# Fitting a nanobody to arsenate reductase

Oily leucines sit among charged glutamates, lysines and arginine on this largely helical patch of a Bacteroidota arsenate reductase. A binder must cover the hydrocarbon without stranding polar groups that would otherwise pair with water.

Target: MEDKIYHLSTCDTNRKILAEVKPGKKVKQINIKENNISEEDLDYVAEQLGGYEQVFSRKAQKYRKLGLHERELSEQEIKQLILEEYTFLKRPVSIINGKAFAGYTKEMVEGLKAELHAKKK

Starting nanobody: QVQLVESGGGLVQAGGSLRLSCAASESTISGYSRGWFRQAPGPEREFVATIFPKNGFTYYRNSVKGRFTISRDNAKNTVYLQMNNMKPEDTAVYYCAAWRSIFGDLEGGFDYWGQGTQVTVSS

Folding the sequences together gives this model.
Amino acid sequence: MEDKIYHLSTCDTNRKILAEVKPGKKVKQINIKENNISEEDLDYVAEQLGGYEQVFSRKAQKYRKLGLHERELSEQEIKQLILEEYTFLKRPVSIINGKAFAGYTKEMVEGLKAELHAKKK
Amino acid sequence: QVQLVESGGGLVQAGGSLRLSCAASESTISGYSRGWFRQAPGPEREFVATIFPKNGFTYYRNSVKGRFTISRDNAKNTVYLQMNNMKPEDTAVYYCAAWRSIFGDLEGGFDYWGQGTQVTVSS
């Protein structure tokens, strides 16, 4: 599994996180506006984090405009929404040394930074 | 510039069926999400159904799920809304819309709208 970080380049929070964790030049940084998360990577991250719900963002205006807030969404529906529309992906999403991280909570950011700077075997 | 043209609206008795069509003027629409919205008398235009371009995933407003079906024919640049078991509360002007994720960023914009077609369900 290749080390990579999915981010939105126009998002101030994502830019600040990347500046803080300093991924280095071997970590692929993918702007989700240009290249959304692959199905393979989405499945991997969701499995590690306990479901597609854990990587789903409700912040996009389309969440409300498409009436998604009006009912509980199934895991399969969430998966398809994320694959169809990058704005539904919680960000940043990282796979570093096979470990998955999603979002911008203190715990996720600190875990990501620690994993990025761990000694490789 | 893409134009969307709705057709198939009209008067139907409760329990009846109608099929709406939304034809696009250009084949570039095949990469767009397509959807139907409706506006009854009152201030709010409400979401009805959408079909996404990548996997053909469909999503419906709860009140129409099981009664309405959205579909697309890319060869004709057309999406359809099959409306079965219609109810008086389905009475509205129906609009089709098209959008792409690159234009529908965090702002959630819709790139193209049709002019609307009236659907009236009598009891």

All structures and binding effects here are computed estimates that experiments would have to confirm. Numbering runs sequentially along each chain, without an antibody scheme. Mutations are always in the binder, and each trial is compared with the running best, initially the starting nanobody.

## CDR3 and CDR2 across the site

Q: Does D105N with G109P weaken binding?

A: Yes, it is predicted to. Neutral N105 gives up the aspartate's salt bridge to target K33, while P109 only grazes the target, as glycine did. The binder's G108 also loses its backbone hydrogen bond to target K65, perhaps because proline constrains the loop.

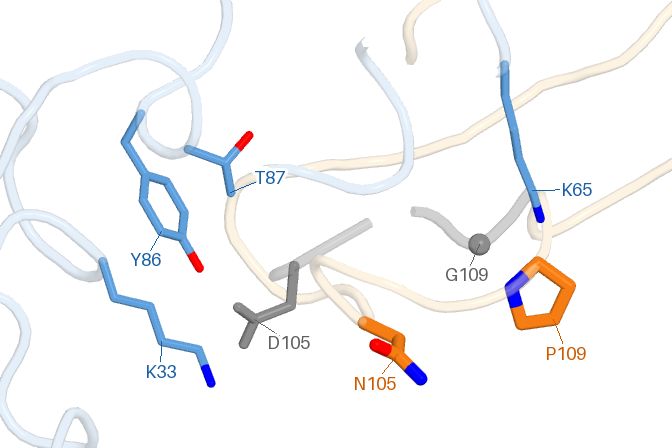
D105N and G109P near target K33 and K65, with old side chains gray, new ones orange and target residues blue. Throughout, dashed lines are the polar contacts of just the one model drawn; only those that persist from model to model count as bonds in the text.

Q: What does Y59R with S101T do to affinity?

A: It lowers predicted affinity sharply, leaving no reliable bound structure. Y59 in CDR2 lies against target L68, R71 and L73 and hydrogen-bonds to R71, whereas S101 in CDR3 makes little contact. A new arginine might repel target R71, though the threonine could also contribute.

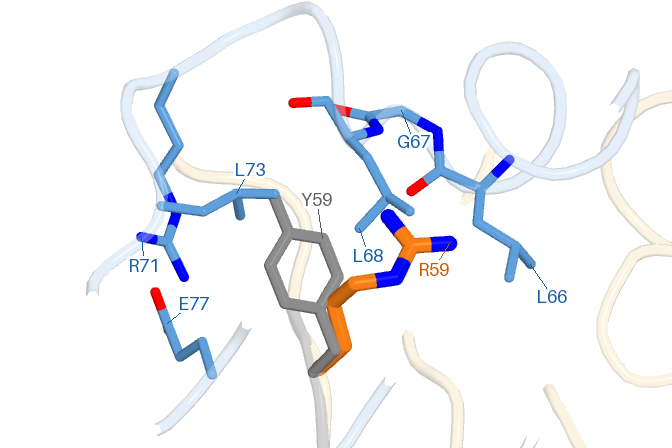
Y59R, laid onto the earlier design's pose, near target L68, R71 and L73.

Q: In short, what is the expected effect of F52L with Y59V?

A: They are expected to diminish binding greatly, and no convincing pose emerges. The original F52 in CDR2 rests on target L81, E84 and E85. Leucine lacks its flat ring, and valine cannot supply Y59's hydrogen bond to target R71. Either change could be responsible.

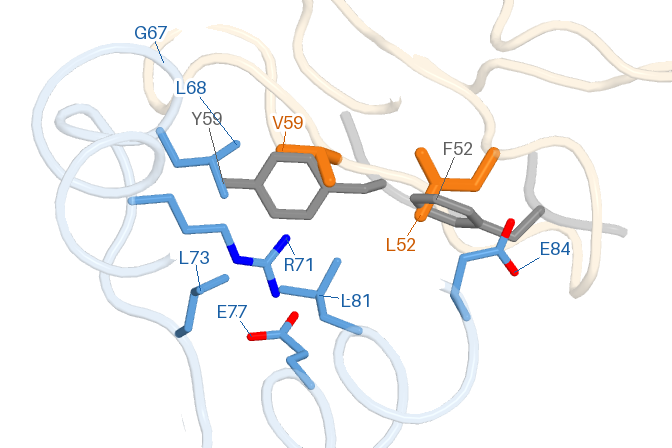
F52L and Y59V near target L68, R71, L81 and E84.

## Around the target's E84 and E85

Q: After N55T, does the binder attach better?

A: Yes, in the model it does. Threonine keeps this CDR2 position's hydrogen bond to target Q80 and its backbone bond to target E84, and its hydroxyl adds a bond to E84, the likely benefit. The salt bridge from D105 to target K33 disappears, so it seems dispensable. N55T joins the running best.

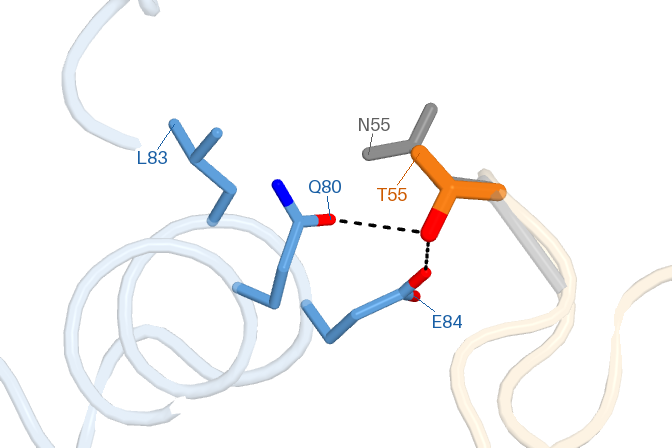
N55T near target Q80 and E84.

Q: Does binding get worse or better with W99H and G104A?

A: Much worse, by prediction, with no dependable placement. W99 in CDR3 covers target K62 and L66 and hydrogen-bonds to target E85, while G104 hardly reaches the target. Histidine offers less surface, and alanine restricts the backbone, but their effects cannot be separated.

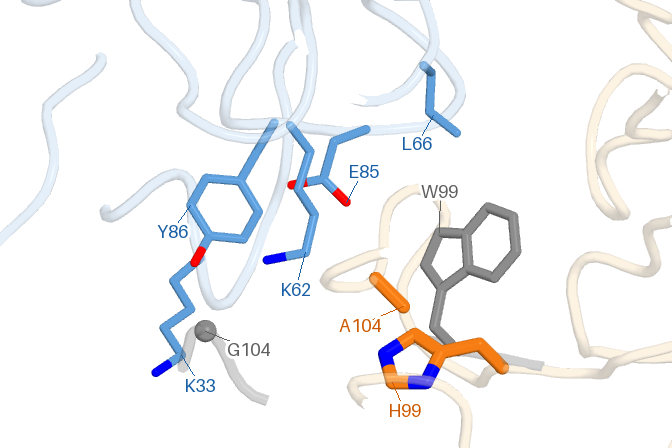
W99H and G104A near target K33, K62, L66 and E85.

Q: Any binding benefit from F52M?

A: None; it is a large predicted liability. Methionine still meets target L81 and E84, but both it and the binder's S101 lose their packing against target E85. T55 gains contact with target E84. A flexible chain apparently fills this space less well than a rigid ring.

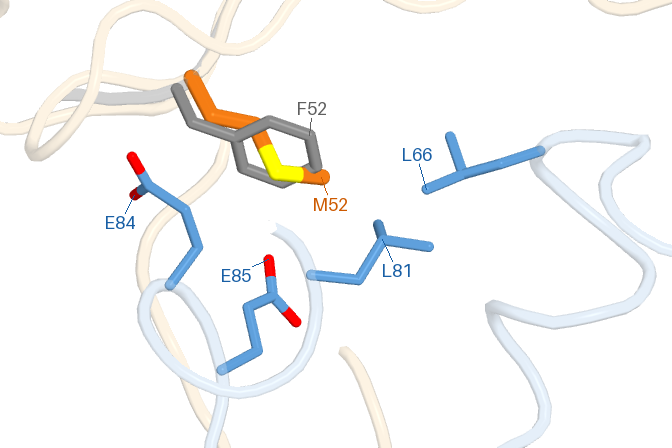
F52M near target L81, E84 and E85.

Q: Does S101N weaken binding?

A: No, modelled binding looks unaffected. Serine sits against target E85 and Y86; asparagine keeps the Y86 contact and hydrogen-bonds to target K62 and E85. The binder's S33 also bonds to E85. These bonds may merely repay the cost of shedding water, and serine stays.

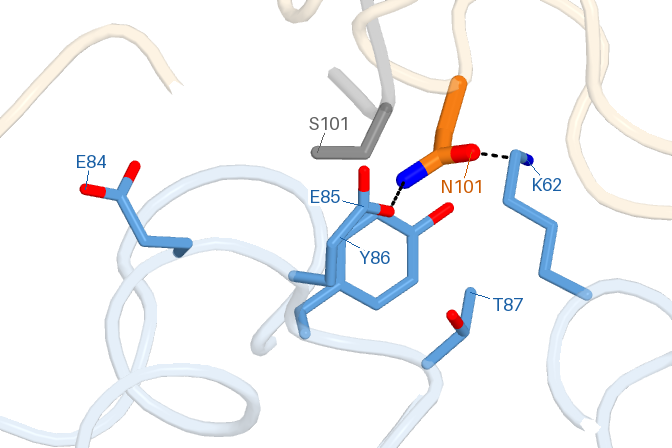
S101N near target K62, E85 and Y86.

## CDR2 beside the target's Q80, and the CDR3 loop

Q: What does F57N with G108Y do to affinity?

A: Predicted affinity falls steeply, and the complex cannot be placed with confidence. F57 in CDR2 spreads over target E77, Q80 and L81, which a small amide would cover poorly. Tyrosine might also crowd the spot where G108's backbone bonds to target K65.

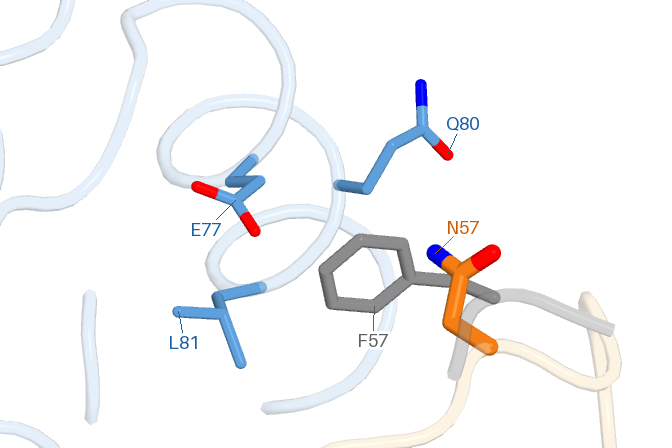
F57N near target E77, Q80 and L81.

Q: Briefly, what effect is expected from F57L with G108K?

A: Binding is expected to diminish greatly, again without a trustworthy pose. Leucine preserves the oiliness of F57 but not its ring, and lysine brings positive charge near target K65. Both trials at these positions replace the ring and the glycine together, so neither loss can be singled out.

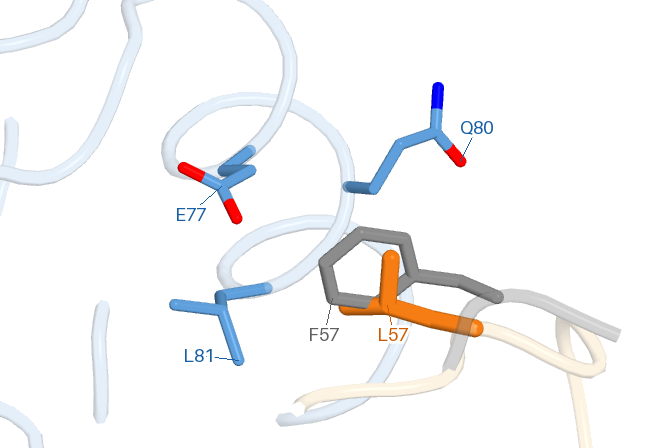
F57L near target E77, Q80 and L81.

Q: Does the binder attach better after T55I?

A: No, it is predicted to attach less well. Isoleucine lies against target Q80 and E84 and retains the backbone bond to E84, but loses both side-chain hydrogen bonds. Since both residues are branched, threonine's advantage probably comes from its hydroxyl.

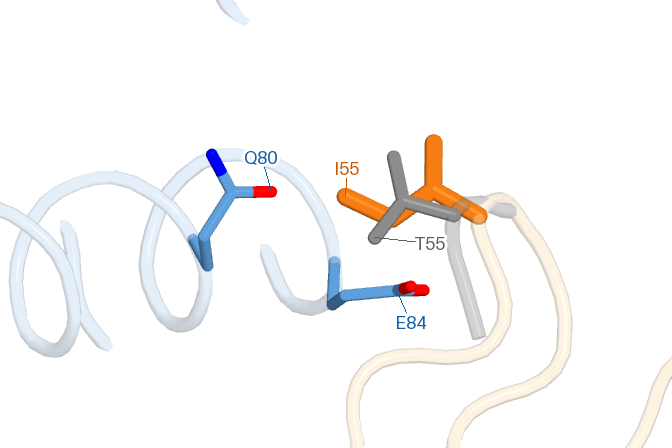
T55I near target Q80 and E84.

Q: Is binding worse or better with F103S and L106P?

A: Better, the prediction says. Neither residue at CDR3 position 103 holds a steady contact, and position 106 shifts from brushing target Q61 to brushing target T87. The binder's S33 gains a hydrogen bond to target E85, while S101 loses packing there. These contacts do not clearly explain the gain. Both mutations are carried forward.

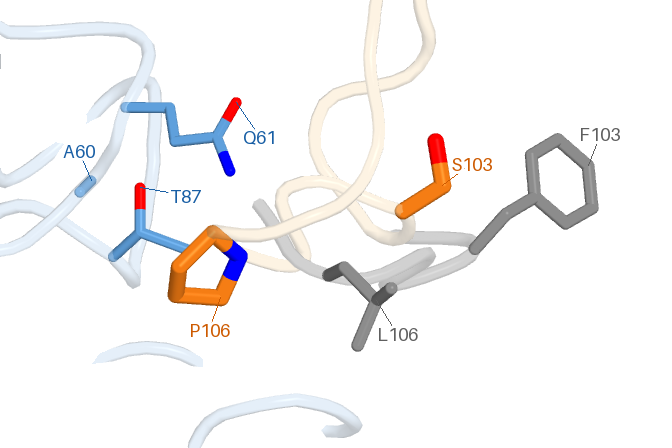
F103S and L106P near target Q61 and T87.

## From the target's acidic edge to its leucine patch

Q: Any binding benefit from P53E?

A: No predicted benefit, and no harm. Proline in CDR2 only skims target E84, and glutamate places a like charge nearby, perhaps softened by water. F52 gains contact with target L66, while the binder's S33 loses its bond to target E85. The running best keeps proline.

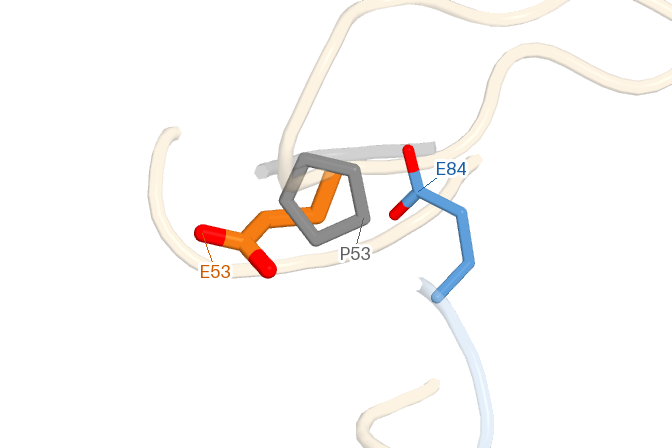
P53E near target E84.

Q: Does K54I with I102G weaken binding?

A: No, the pair strengthens predicted binding and enters the running best. I54 in CDR2 gives up lysine's hydrogen bond to the backbone of target L83 but keeps its packing and backbone bond with target E84. Where I102 made only glancing contact, G102 bonds through its backbone to target E85.

The binder's S101 now packs against target E85 and bonds to the backbone of target Y86, and S103's backbone bonds to target K62. Glycine may let CDR3 settle closer, although neither mutation is tested alone.

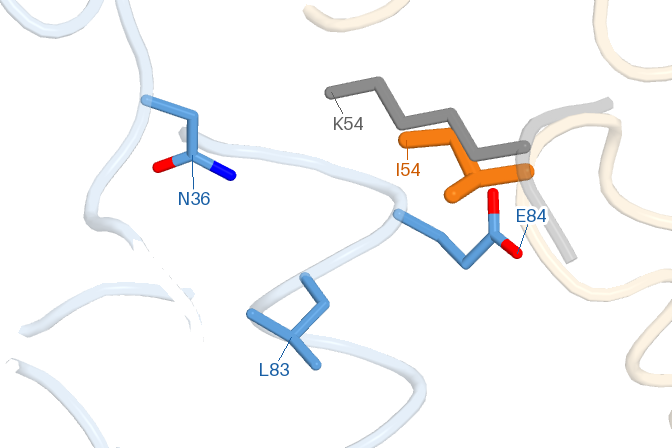
K54I near target L83 and E84.

Q: What does Y59N do to affinity?

A: It raises predicted affinity and is carried forward. By now tyrosine only packs against target L68, R71 and L73. Asparagine keeps the L68 contact and hydrogen-bonds to target R71 and the backbone of target L66, a pairing unavailable to valine and probably awkward for arginine.

The interface shifts too: the binder's F47, F52 and T55 gain packing on target G67, L66 and Q80, respectively. The costs include T55's bond to Q80 and the salt bridge from framework R61 to target E70.

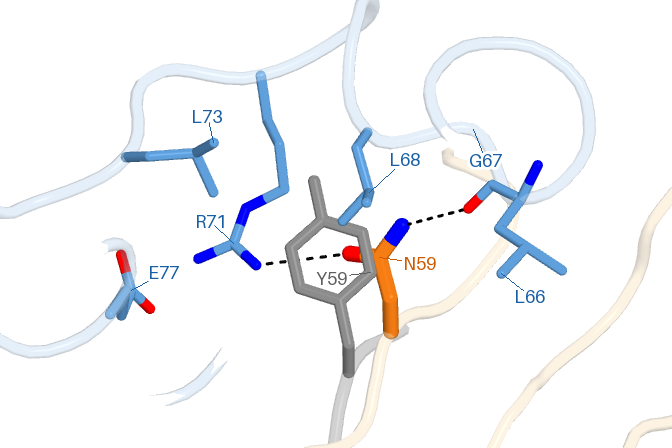
Y59N near target L66, L68 and R71.

Q: What, in brief, is expected from F52R with D105N?

A: Greatly diminished binding is expected, with no credible pose. F52 now lies against target L66, L81 and E84, and D105 against target T87. Burying arginine between leucines is a plausible cause, consistent with F52M, though D105N is not ruled out.

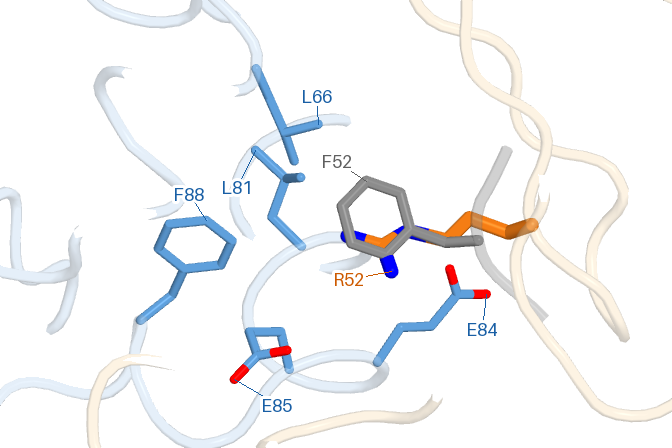
F52R near target L66, L81 and E84.

Q: After G56I, does the binder attach better?

A: No, modelled binding is about as before, and glycine stays. Both residues at this CDR2 position bond to target E84 through the backbone, so the added side chain seems to contribute little.

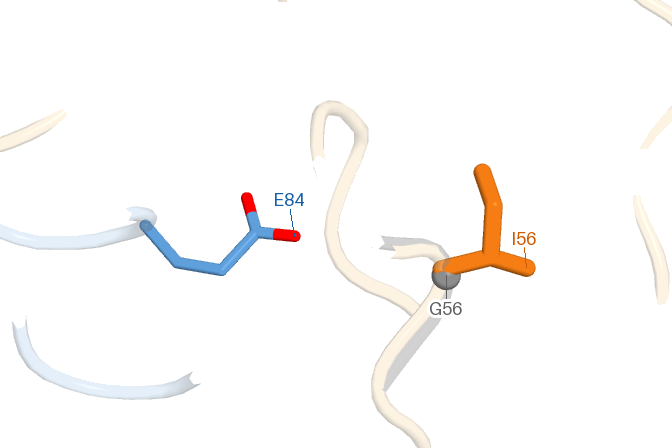
G56I near target E84.

Q: Does binding get worse or better with S101L?

A: Far worse, according to the model. Leucine still touches target E85 and Y86 but cannot make serine's hydrogen bonds to E85 and the Y86 backbone. With asparagine tolerated earlier, this position appears to need a polar side chain.

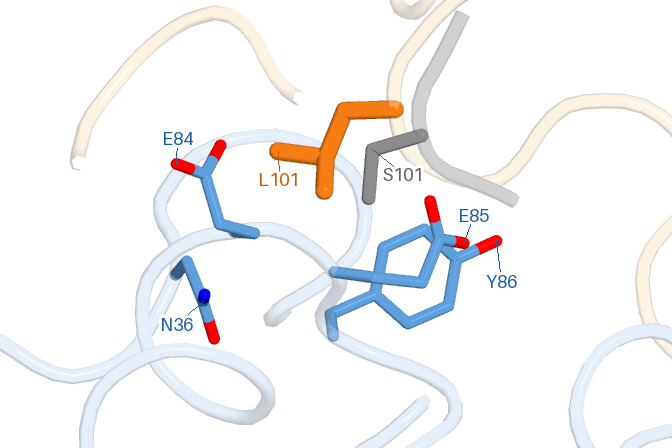
S101L near target E85 and Y86.

## The whole interface

The overall best carries K54I, N55T, Y59N, I102G, F103S and L106P. It is predicted to bind far better than the starting nanobody, in a confidently modelled pose.

Its sequence: QVQLVESGGGLVQAGGSLRLSCAASESTISGYSRGWFRQAPGPEREFVATIFPITGFTNYRNSVKGRFTISRDNAKNTVYLQMNNMKPEDTAVYYCAAWRSGSGDPEGGFDYWGQGTQVTVSS

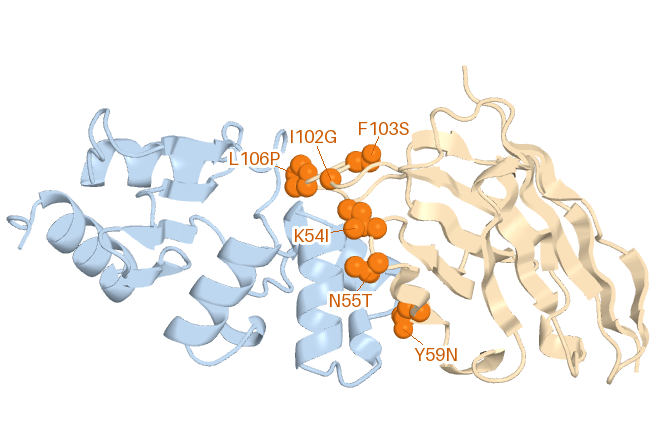
The whole final complex, with the target pale blue, the binder pale orange and side chains that differ from the start as orange spheres.

The predictions favor aromatic cover for the target's leucines and the hydrocarbon stems of its charged residues. Binder F52 and F57 cover target L81, while W99 and F110 cover target K62 and L66. Only F52 has support from a single substitution.

They also favor compact polar side chains: T55 for target E84, N59 for target R71 and the L66 backbone, and S101 for target E85 and Y86. The binder's backbone supplies further bonds, from positions 54 to 56 to target E84 and from a glycine-rich CDR3 to target K62, K65 and E85.

The changes to avoid, by these predictions, are replacing the ring at 52, putting hydrocarbon at 55 or 101 and, less certainly, shrinking F57 or W99 or enlarging G108 or G109.